Client: I have a 72-residue minibinder designed against the small ribosomal subunit protein uS8.

Target: MITDPIANVVCQINNAIRVKQKEATFYSSKVIKSILQIFEDEGYIEGFVHKTSETGISVATVFFKYKDGVSAIRGIKRVSKPGYRVYCKAKNLPIVMNGMGTAIISTNQNVMGEKESRKLNLGGEVLLHIW

Starting binder: DDDRSEIRRAFIRLFKGFEETPNLAEFRAEIEELVRRFDKEDARRLARIFIDLFEFDGSGEPKDILMEFFGQ

In silico complex, binder last:
Amino acid sequence: MITDPIANVVCQINNAIRVKQKEATFYSSKVIKSILQIFEDEGYIEGFVHKTSETGISVATVFFKYKDGVSAIRGIKRVSKPGYRVYCKAKNLPIVMNGMGTAIISTNQNVMGEKESRKLNLGGEVLLHIW
Amino acid sequence: DDDRSEIRRAFIRLFKGFEETPNLAEFRAEIEELVRRFDKEDARRLARIFIDLFEFDGSGEPKDILMEFFGQ
Repeated sequence: MITDPIANVVCQINNAIRVKQKEATFYSSKVIKSILQIFEDEGYIEGFVHKTSETGISVATVFFKYKDGVSAIRGIKRVSKPGYRVYCKAKNLPIVMNGMGTAIISTNQNVMGEKESRKLNLGGEVLLHIW
Repeated sequence: DDDRSEIRRAFIRLFKGFEETPNLAEFRAEIEELVRRFDKEDARRLARIFIDLFEFDGSGEPKDILMEFFGQ
């Protein structure tokens, strides 16, 4: 049983890009699917696919993007954790790497990047930073 | 590596398209087109990933089609 599935994904992505793997498969969820969709929309990954088994277990395969051997993901960090949750109000949404990165926010509507959260004037839990 | 990126995108679109609107005849036709456009050997590794994903959720028919074109 994974106590922090998002941290597990962050760890697996970091490990995969460190050894320059072309893809990685890991357990997924509705929240993780939403996070991966944002990664794709923002250009951090080539794409991903998501499958749910008959028993309700979900997996995702992420296809990494590299240019000249350098990952499009320069860094990824878990922010809010089960032992210490991090929230922000719409007026205090984080800016990652002076706007060159993305903060993933879990709002009361859905999971989105901080730019969309700012446009909608929504705050929420800061799940992770990616750059 | 640009051609391999195009193959990846084609497989991802094929997979997501089938998930959205399952149609085995269209799936087969798209794979036939993919095999015409790209080198079969270059595509085989990616096909294995999707074979495993269809096996995971019990979708035997699309798995069998992929095996027909890319199996050993």

How does it sit?

Consultant: The structures and binding effects I describe are all computed, with none measured. The binder lays helices 1 and 3 across the target's strands. Its Ile12, Phe15, Ile49, Phe50 and Leu53 cover a patch formed by target Gly47, Val49 and Phe63. Around this patch, binder side chains form salt bridges with target Glu23, Glu40, Glu46 and Lys51. This design is the current lead as we begin.

Client: Binder Asp57, on helix 3, lies against target Lys51 and forms a salt bridge with it. Explain what Asp57Trp does to binding.

Consultant: It is predicted to impair binding, so the swap is dropped. Tryptophan touches target Lys51, Ser53 and Val59, but the salt bridge goes, and binder Ile49 and Leu53 lose contacts. The bulky ring may unsettle the helix.

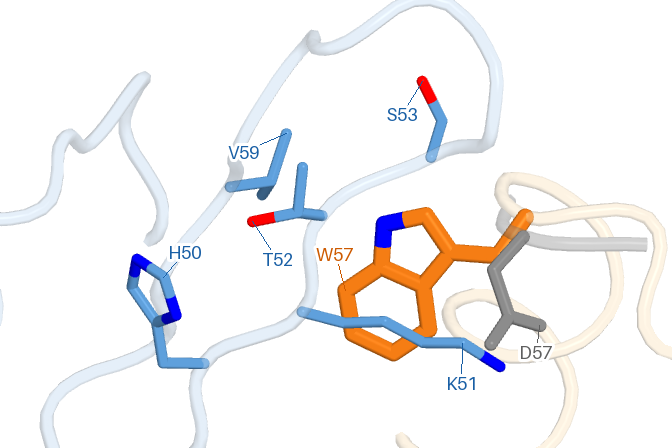
Asp57Trp near target Lys51, Ser53 and Val59, with the old side chain gray, the new one orange and target residues blue. In every panel, a dashed line is a polar contact in that particular model; only those that persist from model to model count as bonds in the text.

Client: Binder Lys16, on helix 1, pairs with target Glu40 and hydrogen-bonds to the backbone of target Phe48. Could Lys16Val weaken the interaction?

Consultant: Yes, it likely does in the model, so lysine stays. Valine makes no lasting target contact, presumably being too short and lacking both a charge and a side-chain hydrogen-bond donor.

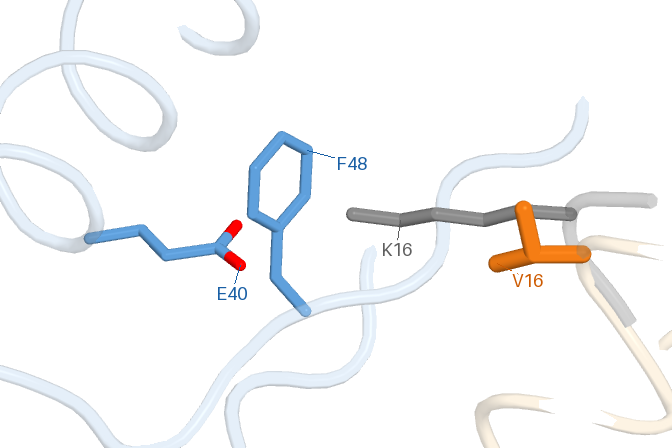
Lys16Val with target Glu40 and Phe48.

Client: Binder Leu46, on helix 3, only grazes target Phe63. Is Leu46Gln expected to enhance or reduce affinity?

Consultant: It is expected to reduce it, and we keep leucine. Glutamine just brushes target Glu23 and Phe63, while binder Phe56 loses touch with target Lys51. A polar amide may fit poorly beside the hydrophobic patch.

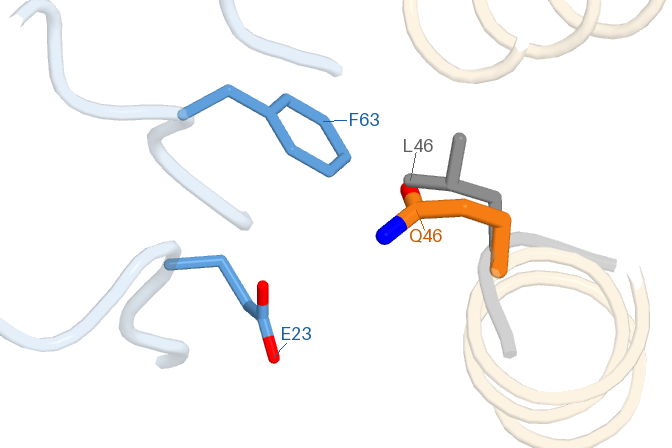
Leu46Gln with target Glu23 and Phe63.

Client: Binder Phe56, on helix 3, rests against target Lys51, Ser53, Ile57 and Val59. Would Phe56Tyr hurt the binder's grip?

Consultant: No, predicted binding holds about steady, and the current lead stands. Tyrosine keeps those partners, though the binder shifts: its Ser5 gains a hydrogen bond to target Glu46, and its Glu19 leaves target Lys51. The gains and losses may cancel.

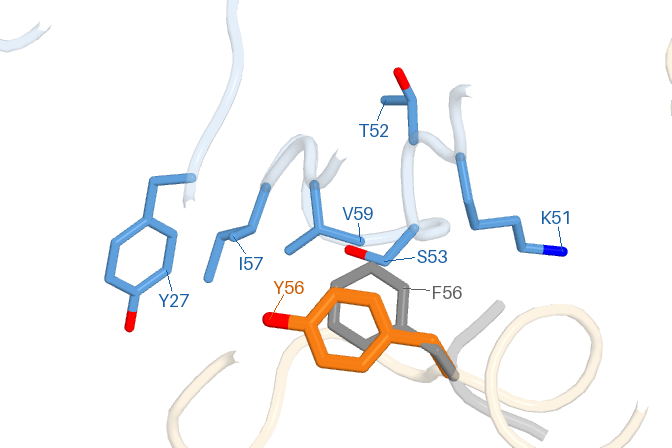
Phe56Tyr with target Lys51, Ser53, Ile57 and Val59.

Client: Binder Arg4, early in helix 1, sits near the similarly charged target Lys22. What is the net effect of Arg4Glu?

Consultant: A predicted net gain in binding, making this the current lead. Glutamate settles against target Lys22 and forms a salt bridge. Turning repulsion into attraction probably explains the gain, even though binder Arg45 now lies near that lysine too.

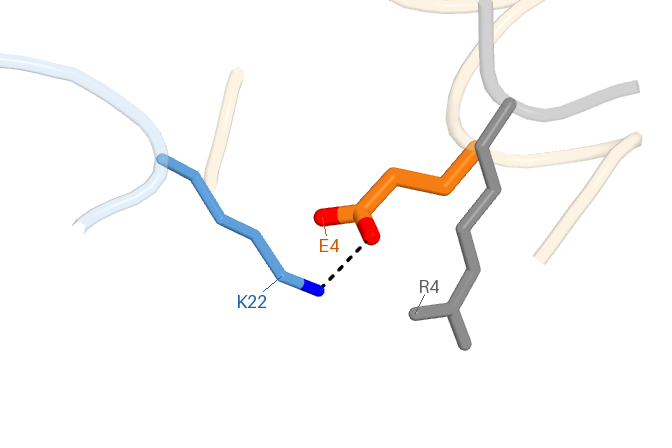
Arg4Glu with target Lys22.

Client: Binder Phe15, on helix 1, leans on target Val49 and Lys51. Does Phe15Asp give the target a stronger partner than the current lead?

Consultant: Yes, a much stronger one by prediction, and the swap is carried forward. Aspartate still touches target Val49 and forms a salt bridge with target Lys51, while binder Glu19 switches from that lysine to target Lys33. The site seems to favor a charge partner for the lysine over an aromatic ring.

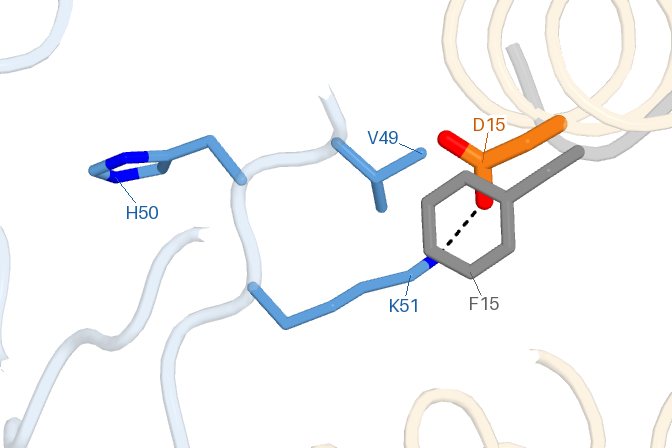
Phe15Asp with target Val49 and Lys51.

Client: Binder Ser5 grazes target Glu46, Arg8 pairs with that glutamate and touches target Phe63, and Phe50 contacts target Val49 and Phe63. Explain what Ser5Asn + Arg8Met + Phe50Ala does.

Consultant: It impairs predicted binding severely and is discarded. Met8 keeps both neighbors without the salt bridge, while Asn5 and Ala50 have no stable target contact. Removing the ring at 50 plausibly leaves a hollow over the hydrophobic patch, but this step cannot separate the swaps.

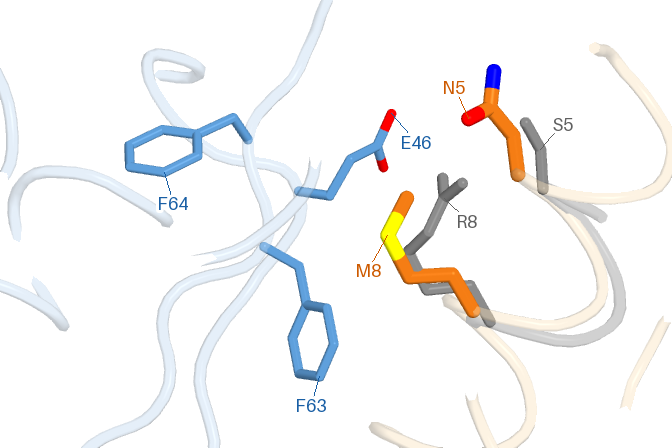
Arg8Met and Ser5Asn with target Glu46 and Phe63.

Client: Binder Ser5, on helix 1, is only just within reach of target Glu46. Could Ser5Arg weaken the interaction?

Consultant: Unlikely; modelled binding stays similar, so we keep serine. Arginine lies against target Glu46 without forming a salt bridge, perhaps because binder Arg8 already pairs with it.

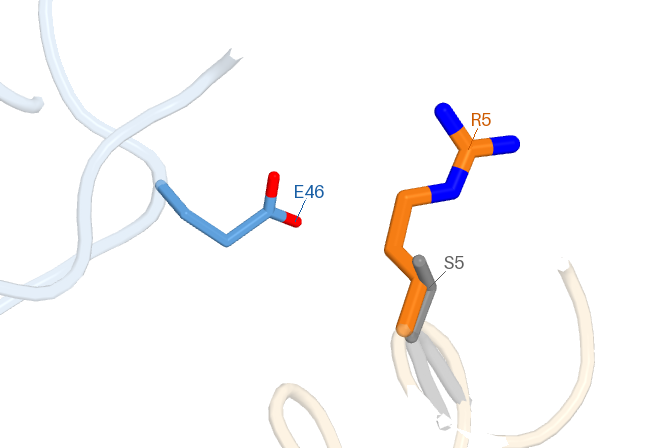
Ser5Arg with target Glu46.

Client: Binder Phe54, on helix 3, touches target Lys51. Should Phe54Tyr enhance or reduce affinity?

Consultant: Neither is expected, and the current lead is unchanged. Tyrosine makes the same contact, and its hydroxyl apparently adds little.

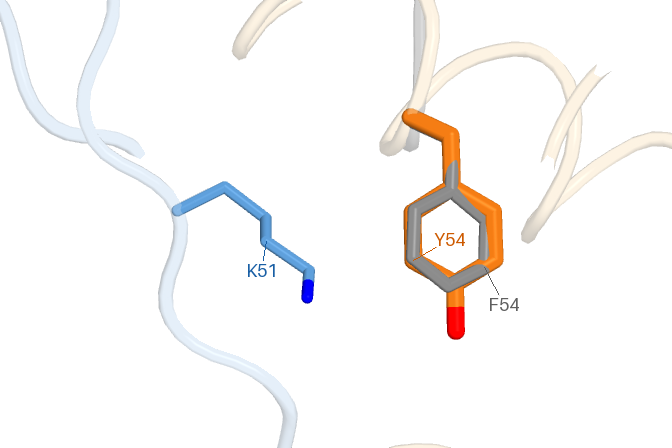
Phe54Tyr with target Lys51.

Client: On binder helix 3, Arg45 pairs with target Glu23 near target Lys22, Ile49 touches that glutamate, and Asp57 pairs with target Lys51. Would Arg45Met + Ile49Trp + Asp57Glu hurt the grip?

Consultant: Yes, it is predicted to weaken binding greatly, so none is kept. Glu57 preserves its salt bridge, but Met45 loses hold of the target and Trp49 contacts target Thr61 instead. Abandoning target Glu23 may be the cost, though no single swap can be blamed.

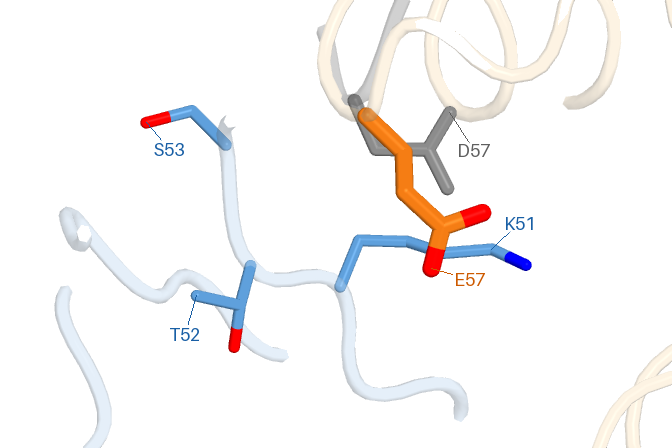
Asp57Glu with target Lys51, Thr52 and Ser53.

Client: On binder helix 1, Ser5 skims target Glu46, Arg8 pairs with it and touches target Phe63, and Leu14 has no regular target contact. What is the net effect of Ser5Arg + Arg8Ile + Leu14Ala?

Consultant: Essentially none is predicted, so the current lead stands. Arg5 takes over the salt bridge to target Glu46, Ile8 keeps the contact with target Phe63, and Ala14 stays out of the interface. The charge seems simply to move one helical turn.

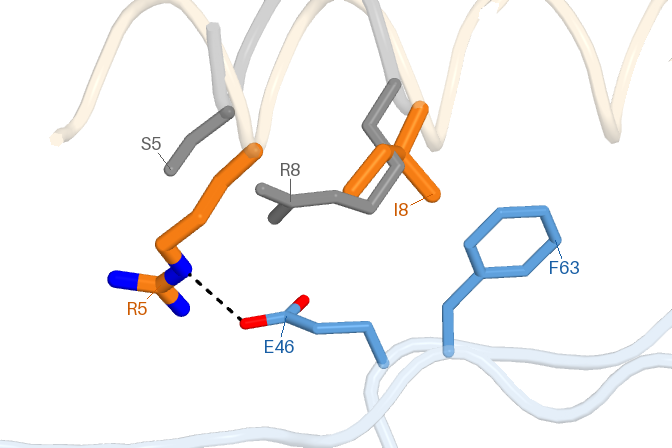
Arg8Ile and Ser5Arg with target Glu46 and Phe63.

Client: Binder Arg8 contacts target Glu46 and Phe63, Phe50 covers target Val49 and Phe63, and Phe56 spans target Lys51, Thr52, Ser53, Ile57 and Val59. Does Arg8Asn + Phe50Lys + Phe56Thr make a stronger partner?

Consultant: No, a far weaker one in the prediction, and it is dropped. The binder cannot be placed reliably, so I cannot describe new contacts. Trading large rings for a charge and a small polar group probably removes much of the hydrophobic footing, but the individual costs are unknown.

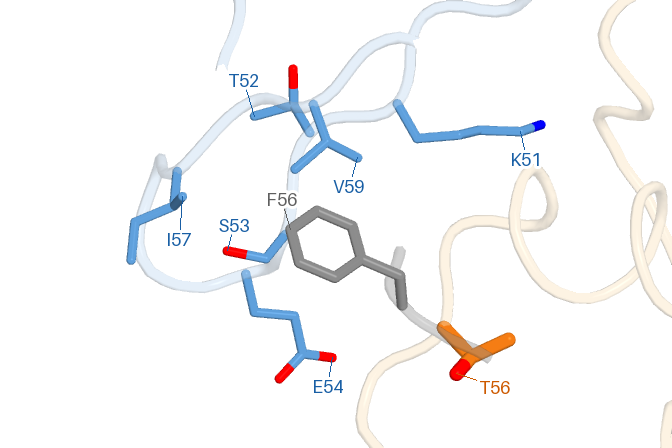
Phe56Thr, with the variant overlaid on the earlier design's pose, near target Lys51, Ser53, Ile57 and Val59.

Client: Binder Arg8 pairs with target Glu46 and touches target Phe63, Lys16 pairs with target Glu40, and Asp57 with target Lys51. Explain what Arg8Ile + Lys16Arg + Asp57Ala does.

Consultant: It enhances predicted binding and becomes the current lead. Ile8 and Ala57 give up their salt bridges but still touch target Phe63 and Lys51, respectively. Arg16 keeps target Glu40 and restores the hydrogen bond to the target Phe48 backbone, which had lapsed. Binder Ser5 now hydrogen-bonds to target Glu46 and Leu46 meets target Phe63, while a few other contacts fade. Arginine's reach may help, but the credit belongs to the set.

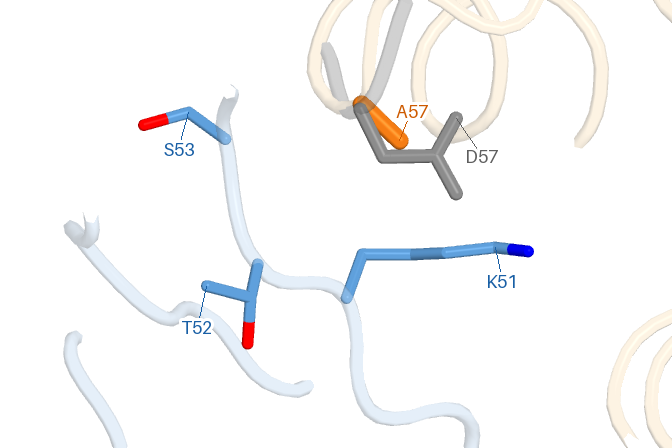
Asp57Ala with target Lys51, Thr52 and Ser53.

Client: With binder Ser5 now hydrogen-bonded to target Glu46, could Ser5Arg weaken the interaction?

Consultant: Unlikely; it should stay similar by prediction, and serine remains. Arginine forms a salt bridge with target Glu46, apparently exchanging one polar contact for another of similar worth.

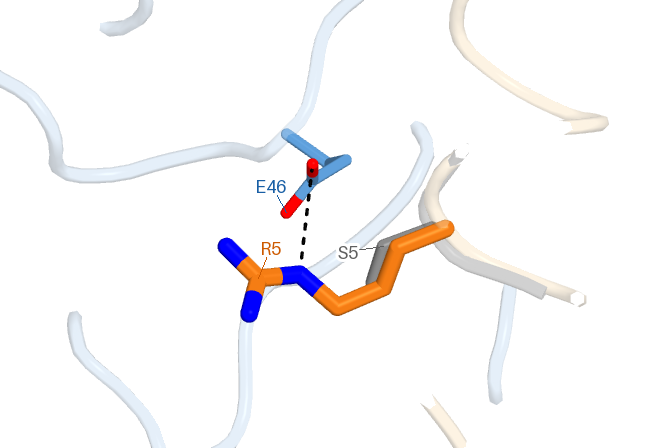
Ser5Arg with target Glu46.

Client: Binder Phe38 sits in a loop with no lasting target contact. Is Phe38Tyr expected to raise or lower affinity?

Consultant: It is expected to do neither, so it is not adopted. Tyrosine also stays clear of the target, which probably explains the result.

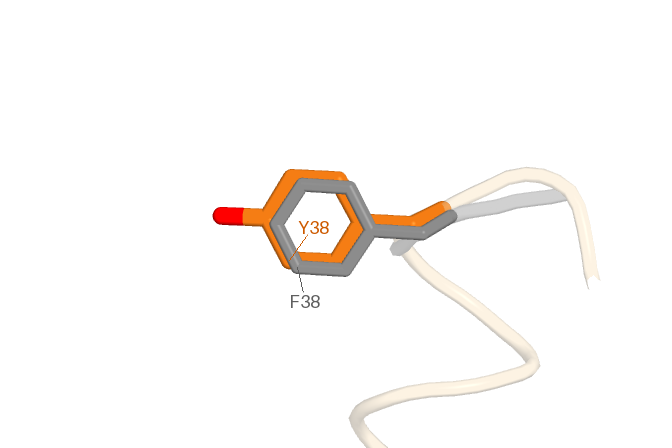
Phe38Tyr, with no target residue near enough to draw.

Client: Binder Phe54 still rests on target Lys51. Would Phe54Tyr hurt the current lead's grip?

Consultant: No, computed binding holds steady, and phenylalanine stays. Tyrosine again keeps the lysine contact, suggesting either ring serves.

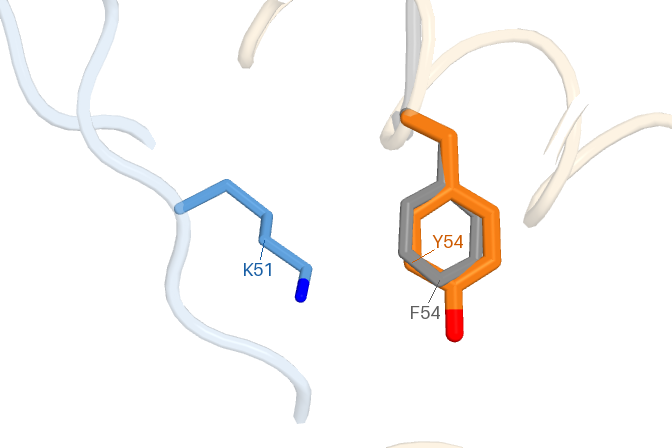
Phe54Tyr with target Lys51.

Client: Binder Asp64, on helix 4, has no stable target contact. What is the net effect of Asp64Ala?

Consultant: No real effect is predicted, so the current lead stands. Alanine does not engage the target either, and this charge seems to matter little to the interface.

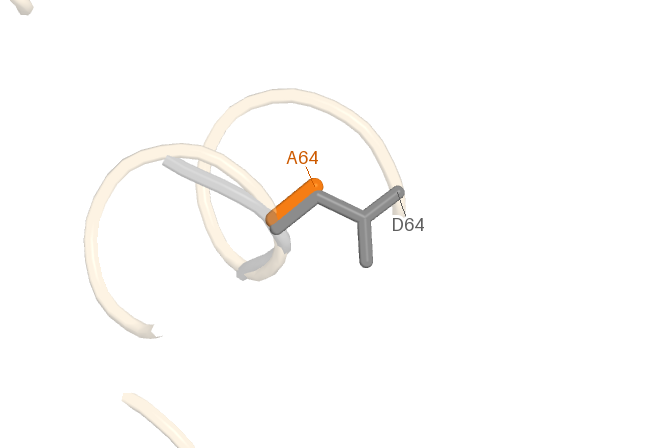
Asp64Ala, with no target residue close enough to show.

Client: Binder Glu4 pairs with target Lys22, Ile8 touches target Phe63, and Asp15 pairs with target Lys51. Does Glu4Gln + Ile8Ser + Asp15Ser give the target a stronger partner?

Consultant: No, a much weaker one is predicted, and it is set aside. Gln4 and Ser15 merely skim the target, and Ser8 loses contact. Binder Asp42 picks up target Lys22, but Ile49, Leu53 and Phe54 lose contacts. Neutralizing the acids is a likely cause, given their earlier gains, though Ile8Ser may contribute.

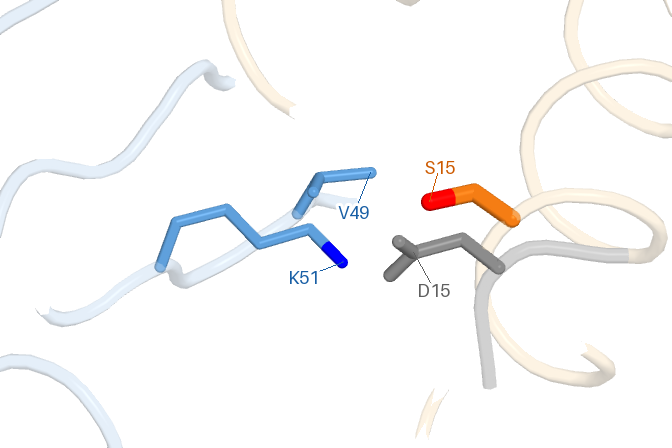
Asp15Ser with target Val49 and Lys51.

Client: Binder Ile8 touches target Phe63, Arg45 pairs with target Glu23 near target Lys22, and Phe54 lies against target Lys51. Explain what Ile8Met + Arg45Lys + Phe54Met does.

Consultant: It sharply impairs predicted binding and is not kept. Met8 contacts target Glu46 and Phe63, but Lys45 and Met54 both disengage, and binder Ser5 loses its hydrogen bond. Lysine may lack the reach to hold target Glu23, and methionine lacks a flat ring, though their effects are not isolated.

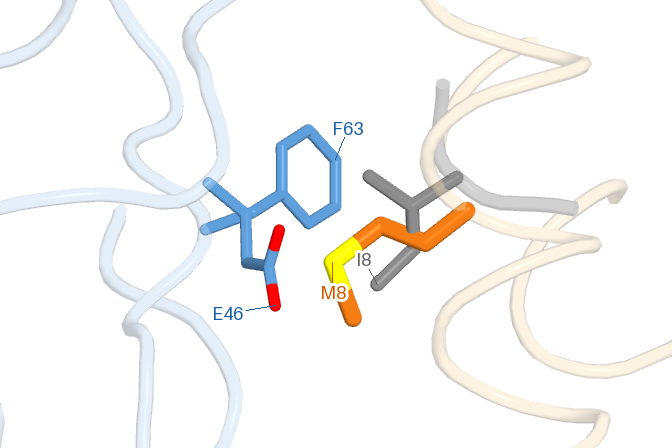
Ile8Met with target Glu46 and Phe63.

Client: Which design is best overall?

Consultant: The one carrying Arg4Glu + Arg8Ile + Phe15Asp + Lys16Arg + Asp57Ala. Its predicted binding is far better than the starting design's, and its interface is modelled with confidence.

Final binder: DDDESEIIRAFIRLDRGFEETPNLAEFRAEIEELVRRFDKEDARRLARIFIDLFEFAGSGEPKDILMEFFGQ

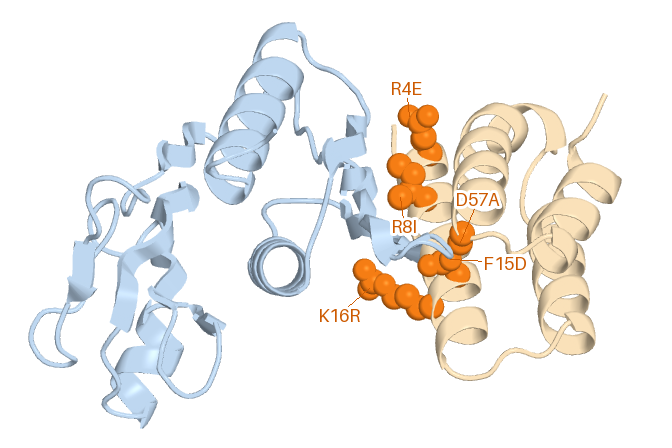
The whole final complex, with the target pale blue, the binder pale orange and side chains that differ from the start as orange spheres.

Client: What does this target want from a binder?

Consultant: The predictions favor a hydrophobic center ringed by matched charges. Binder Ile8, Ile12, Leu46, Ile49, Phe50 and Leu53 cover the patch around target Val49 and Phe63. Aromatic rings suit binder positions 54 and 56, with phenylalanine and tyrosine doing about equally well.

The clearest single predicted gains come from acids facing target lysines: binder Asp15 at Lys51, which binder Glu19 also reaches in the final design, and binder Glu4 at Lys22. Binder position 16 favors a long, positive side chain for target Glu40 and the Phe48 backbone. Binder Arg9 and Ser5 engage target Glu46, and an extra arginine at 5 adds little.

The predictions argue against a positive charge at binder position 4, valine at 16, glutamine at 46 and tryptophan at 57, where alanine is accepted. On the less certain evidence of combined swaps, they also discourage neutralizing binder Glu4 and Asp15, removing the rings at 50, 54 and 56, or replacing Arg45, the partner of target Glu23.